# Designing a minibinder for an AlpA family phage regulatory protein

The target is an AlpA family phage regulatory protein from Comamonadaceae.

Target sequence: MDAPNRSQATPQRALFTYAEVAHICGFSRSQLFALVRRKKFPAPAVRLGTRFTRWSSVDVDAWLADPQGWIDRNAPTTQGAA

Starting binder: SLSARQRRDMIADVAFDAWMNADQVREMGPDEARAFIRRMAREIAREYYGEGATEEQVDYVFRLAKEAFRREQ

Computed backbone of the complex, before any changes:
Amino acid sequence: MDAPNRSQATPQRALFTYAEVAHICGFSRSQLFALVRRKKFPAPAVRLGTRFTRWSSVDVDAWLADPQGWIDRNAPTTQGAA
Amino acid sequence: SLSARQRRDMIADVAFDAWMNADQVREMGPDEARAFIRRMAREIAREYYGEGATEEQVDYVFRLAKEAFRREQ
């Protein structure tokens, strides 16, 4: 009885620039900014100095796997149980 | 000179960086804030116009950056 040997894969982490995240996800730069500002996309994982801003590939991949689910879990709502 | 797409990308980068740094810059004195914003503008200008970005090009990006930080206040 054979099973796929997928448990041996090692996750890879990379850091993406703003331009790379926009390209990977099919966003304009402005769309990416709006999503981050509204907490509908992961915030950058690394910020150094004036301009070094990077996203974790793990965070971007998690969002890509289920964007609406990620948003539902992470974005604030404008309408609670009021 | 930049293509239309490159200019739009540069303007978006400036706006994003201003938003990301707004809290930090708010805590700076005016001389420190100006130096921070000019350093940011120089880095962006070099990215888009190349390492040989002219003083005029840096000044243009600096004006965009000052406006972007003003909007975040």

All structures and changes in binding described here are computed predictions, unconfirmed by measurement.

## E43->K

What happens when E43->K reverses a charge on the binder's second helix? The design ranks far lower. E43 lies against target R51, so lysine probably brings repulsion where an acid was welcome, though the variant cannot be placed reliably on the target.

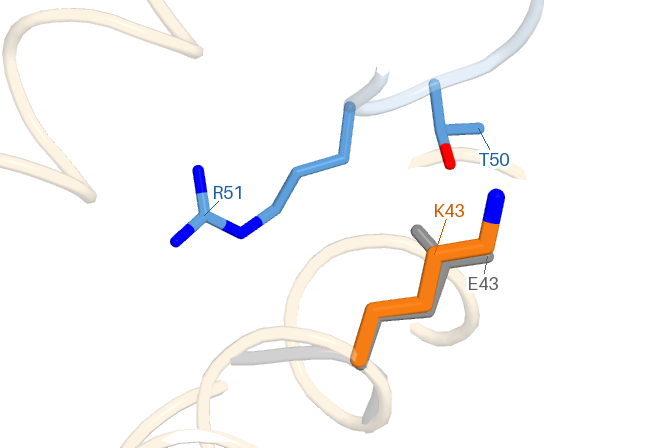
E43->K laid onto the template's pose, with the old side chain in gray, the new one in orange, and target T50 and R51 in blue. Here and below, any dashes link polar atoms that lie close in one sampled model; the text goes by what most predictions agree on, which may be fewer bonds.

## A12->L

How does a larger side chain, A12->L, fare on the first helix? It is expected to hurt. Alanine rests against target R29. Leucine may fit that space poorly, but its contacts are uncertain.

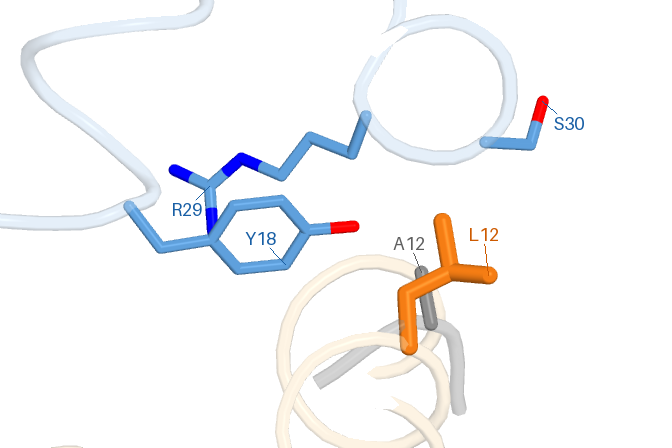
A12->L beside target Y18, R29 and S30.

## D13->H + F16->L

What does D13->H + F16->L do? The modelled interaction gets much weaker, with no dependable pose. In the template, D13 touches target Y18 and forms a salt bridge with R29, while binder F16 nestles among target Y18, F33, T53 and W55. Losing either the charge or the aromatic ring could be responsible.

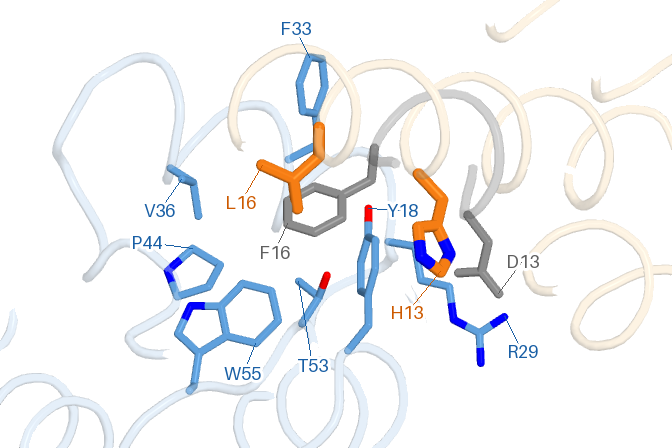
D13->H + F16->L among target Y18, R29, F33, V36, P44, T53 and W55.

## E72->R

And a charge reversal on the third helix, E72->R? This design is far inferior by the score, and its placement is unclear. E72 forms a salt bridge with target R37, so arginine likely turns an attraction into a repulsion.

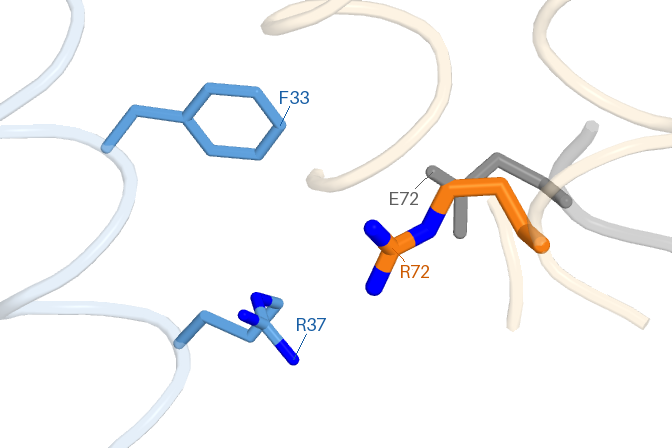
E72->R near target F33 and R37.

## D9->S

What comes of D9->S on the first helix? It ranks lower. Aspartate sits against target R29, and a small, neutral serine probably complements that positive side chain less well. The new pose is too uncertain to confirm this.

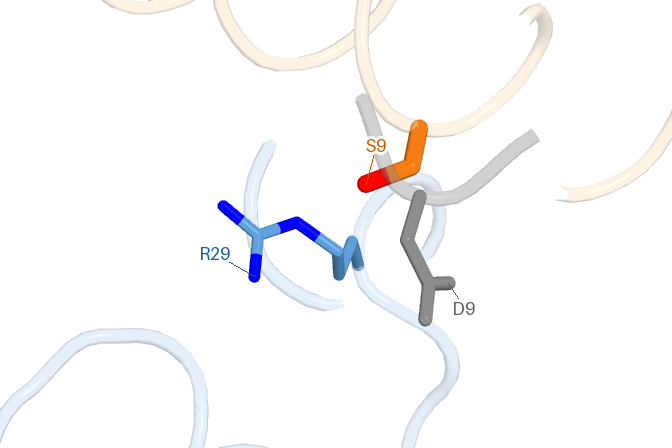
D9->S next to target R29.

## D13->E + R39->E

How does D13->E + R39->E compare? It ranks about the same, and the template stays. The longer E13 loses the salt bridge to target R29 and only grazes Y18, while E39 on the second helix gives up a faint contact with target T50. That bridge may be dispensable, unless the substitutions offset each other.

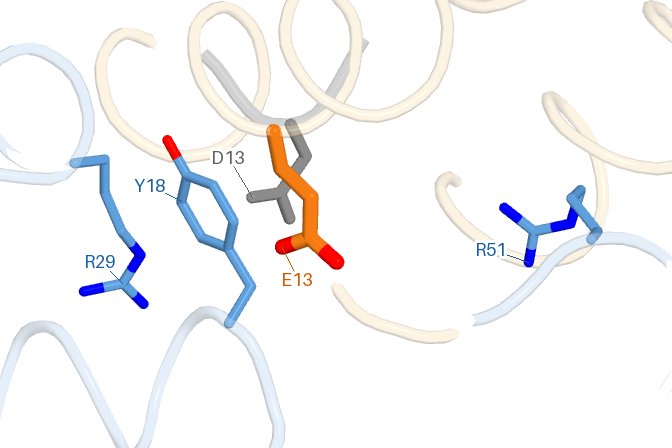
D13->E with target Y18, R29 and R51.

## W19->V

What is the effect of W19->V on the first helix? It is expected to hurt a great deal. Tryptophan spreads across target F33, V36 and R37. Valine presumably covers too little of this patch, although the prediction settles on no clear arrangement.

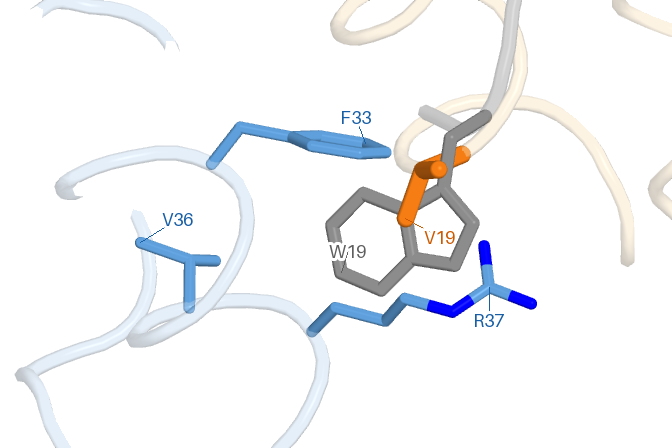
W19->V facing target F33, V36 and R37.

## W19->L

What about leucine at the same site, W19->L? It ranks lower than the template, by a smaller margin than valine. The pose is again uncertain, but leucine's extra reach may replace more of the ring's contact with the target patch around F33.

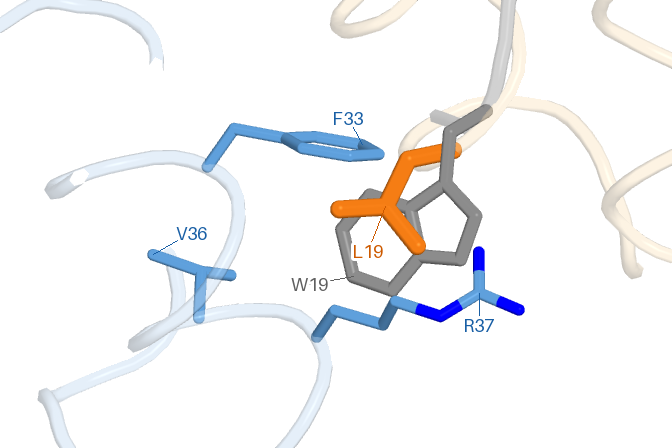
W19->L facing target F33, V36 and R37.

## Q24->R

Does Q24->R, further along the first helix, change anything? The ranking is essentially unchanged, and the substitution is not kept. Glutamine has no lasting target contact, whereas arginine hydrogen-bonds to the backbone of target G49. Binder F16 also reaches target V36 and P44, but binder D13 loses its bridge to target R29, so gains and losses may cancel.

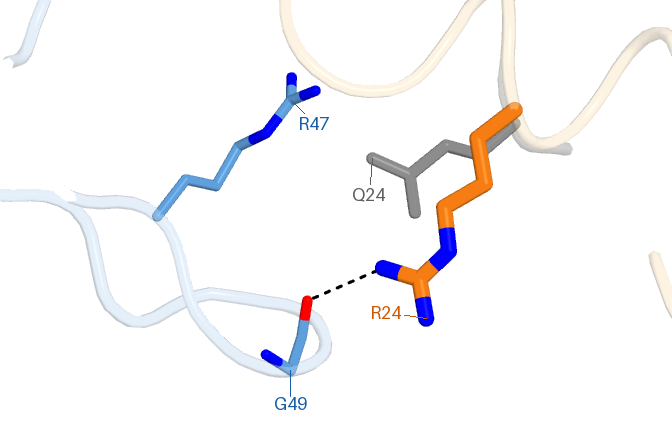
Q24->R near target R47 and G49.

## A12->K + W19->F

What follows from A12->K + W19->F? The modelled interaction gets stronger, and this design becomes the template. K12 keeps the contact with target R29 and adds a hydrogen bond to S30. F19 still meets target F33 and R37, though no longer V36.

Elsewhere, binder F16 picks up target V36 and P44, and binder D17 hydrogen-bonds to the backbone of target F52. A smaller aromatic ring may let the helix settle more snugly, but neither substitution can be credited alone.

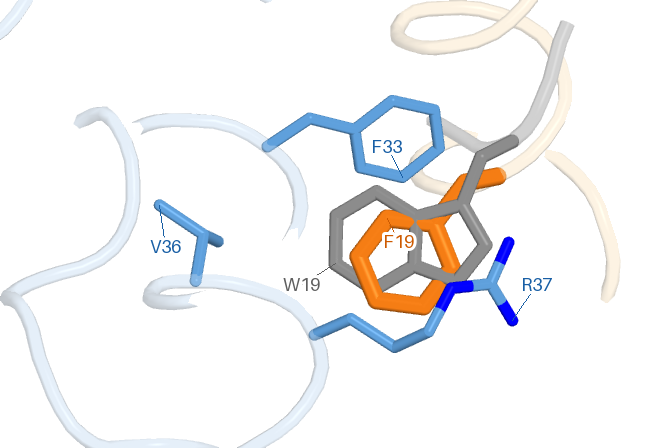
W19->F with target F33, V36 and R37.

## D9->Y + E72->W

How does trading acids for aromatics, D9->Y + E72->W, turn out? The design ranks far lower and has no trustworthy pose. In the template, D9 forms a salt bridge with target R29, as E72 does with target R37. Neutral rings cannot replace those charge pairs, which plausibly explains the drop.

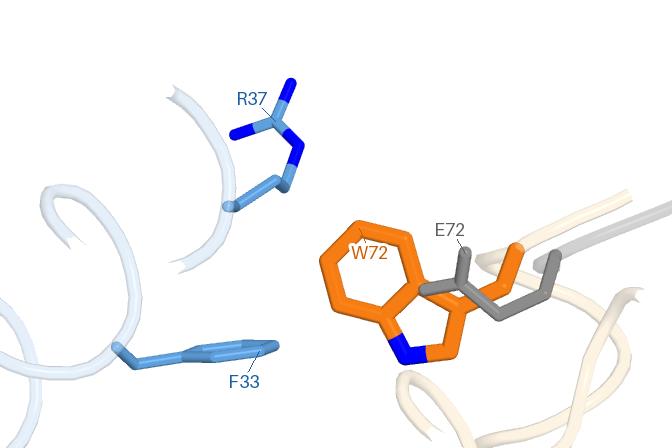
E72->W near target F33 and R37.

## N21->R

What does N21->R do on the first helix? It is superior by the score and is carried forward. Asparagine hydrogen-bonds to target R47 and the T50 backbone. Arginine lies along both residues and hydrogen-bonds to target T53 and the backbone of L48, G49 and F52. Binder D23 also gains a salt bridge with target R47.

Arginine's length and hydrogen-bond donors seem well suited to this loop and its flanking strands. That apparently outweighs the like charge of target R47 nearby and the loss of bridges from binder D9 and D13 to target R29 and R51, respectively.

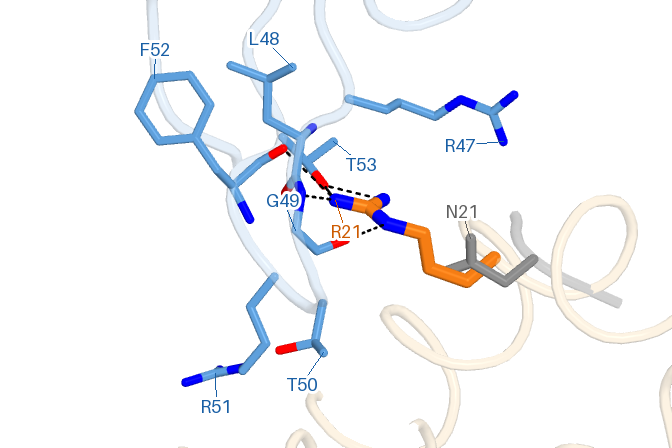
N21->R alongside the target stretch from R47 to T53.

## R39->S + E72->D

What happens with the shorter side chains of R39->S + E72->D? The modelled interaction gets much weaker. R39 leans on target T50, which serine only brushes. D72 keeps its charge but loses the salt bridge to target R37, suggesting that reach matters, though either substitution could cause the decline.

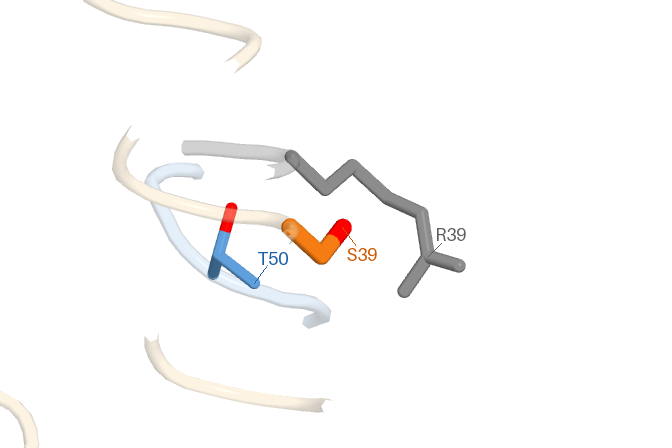
R39->S beside target T50.

## A15->E

How does an acid on the first helix, A15->E, fare? It ranks level with the template and is not adopted. Alanine sits against target F33, while glutamate makes only glancing contact. A new contact between binder M20 and target V36 may compensate.

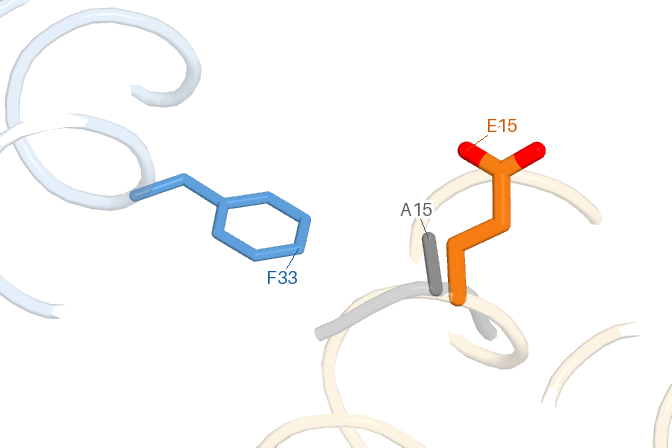
A15->E beside target F33.

## A15->K + F19->I

And A15->K + F19->I? The pair is expected to hurt. K15 loses touch with target F33, and I19 retains target F33 and R37 but not V36, which F19 reaches in this template. Gains elsewhere, including a bridge from binder D13 to target R51, do not make up the difference. The result fits a preference for an aromatic at binder position 19, but the lysine may also contribute.

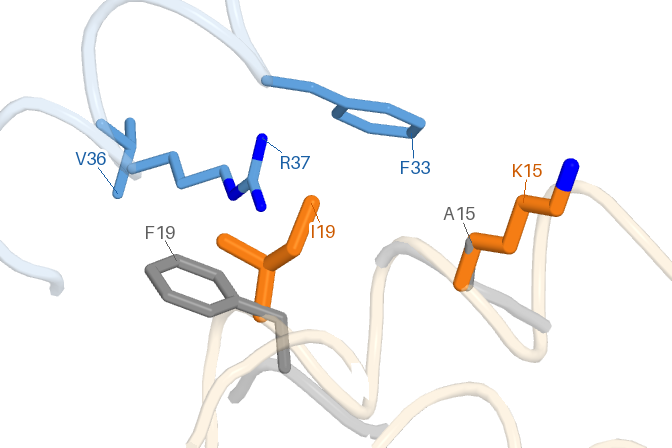
A15->K + F19->I with target F33, V36 and R37.

## K12->V

What is the effect of K12->V? The design ranks higher and becomes the template. Valine exchanges lysine's hydrogen bond to target S30 for contact with R29, and binder D9 regains its salt bridge to that arginine. Removing a positive charge beside R29 may help. Since leucine hurt here in the starting design, shape probably matters as well as hydrophobicity.

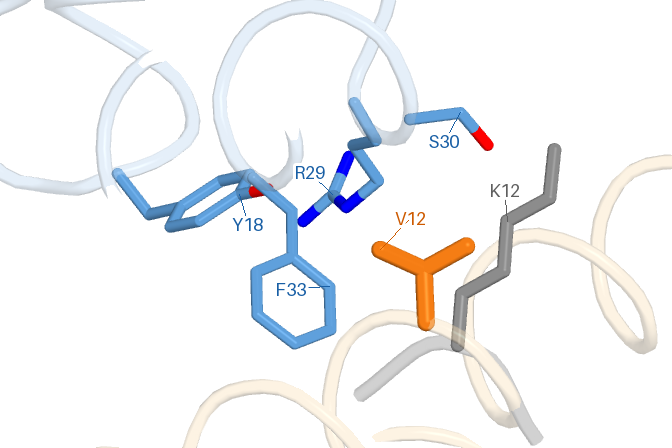
K12->V among target Y18, R29, S30 and F33.

## D23->I

How does D23->I on the first helix compare? It is far inferior by the score. Isoleucine cannot form aspartate's salt bridge with target R47. That acid might also ease the crowding of positive charge around binder R21, but the variant gives no reliable structure to check.

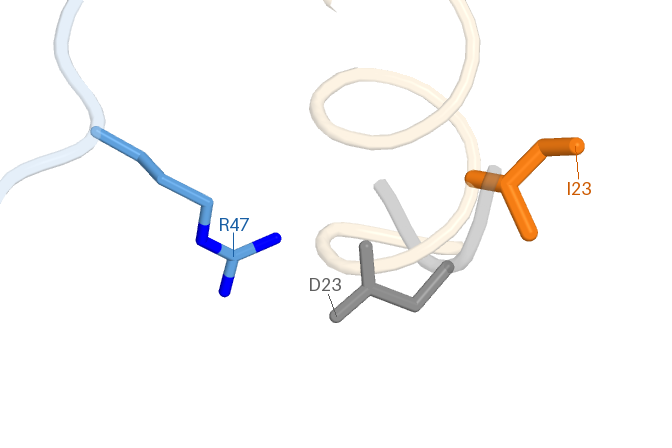
D23->I laid onto the template's pose, near target R47.

## D9->T

What comes of D9->T? The modelled interaction gets much weaker. Threonine still touches target R29, but the salt bridge is gone, which points to negative charge as the useful feature here.

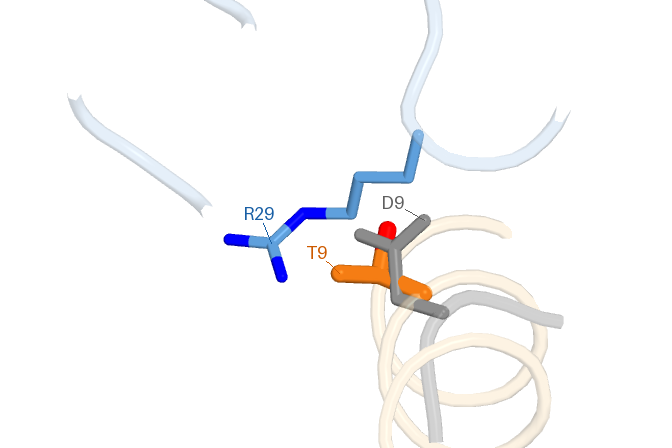
D9->T next to target R29.

## V12->I

Does the extra carbon of V12->I matter? The design ranks about the same, so valine stays. Isoleucine keeps the contact with target R29 and extends to S30, with no evident benefit.

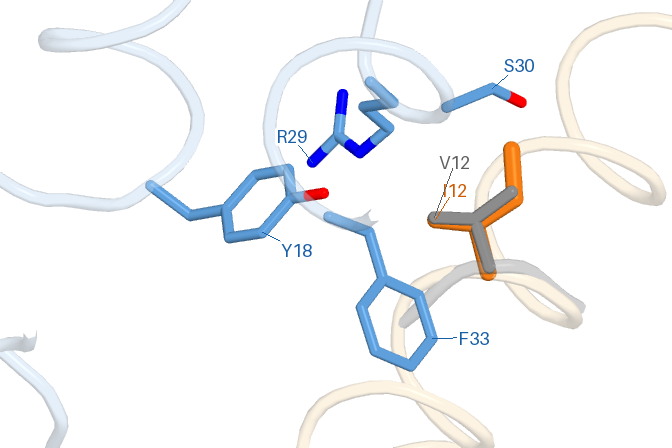
V12->I among target Y18, R29, S30 and F33.

## A12->V + W19->F + N21->R

The best design carries A12->V + W19->F + N21->R relative to the start. It ranks far higher than the starting binder, and its interface is predicted with confidence.

Final binder: SLSARQRRDMIVDVAFDAFMRADQVREMGPDEARAFIRRMAREIAREYYGEGATEEQVDYVFRLAKEAFRREQ

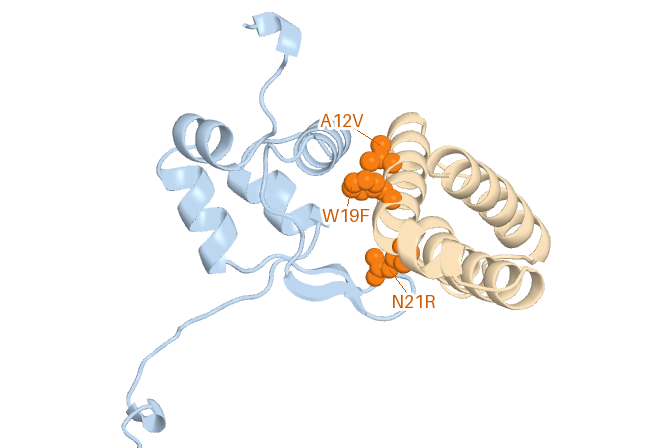
The whole final complex, with the target in pale blue, the binder in pale orange and side chains that differ from the start as orange spheres.

## What this target wants from a binder

The predictions favor an aromatic core on the binder's first helix, with F16 against target Y18, F33, V36 and W55, and F19 against target F33 and R37. Nearby, binder position 12 suits a beta-branched valine or isoleucine beside target R29. At binder position 21, arginine is favored, apparently for its hydrogen bonds to the target backbone from L48 to F52.

Around that core, the predictions favor acids facing the target's arginines: binder D9 with R29, D23 with R47, E43 with R51, and E72 with R37, where glutamate's length may be needed. Binder D17 and E47 also pair with target R51 but are untested, and the bridge from binder D13 to target R29 looks less critical.

The changes to avoid, as modelled, are reversing or removing the charge at binder positions 9, 23, 43 and 72, putting leucine at 12, and replacing the ring at 19, and possibly at 16, with an aliphatic side chain.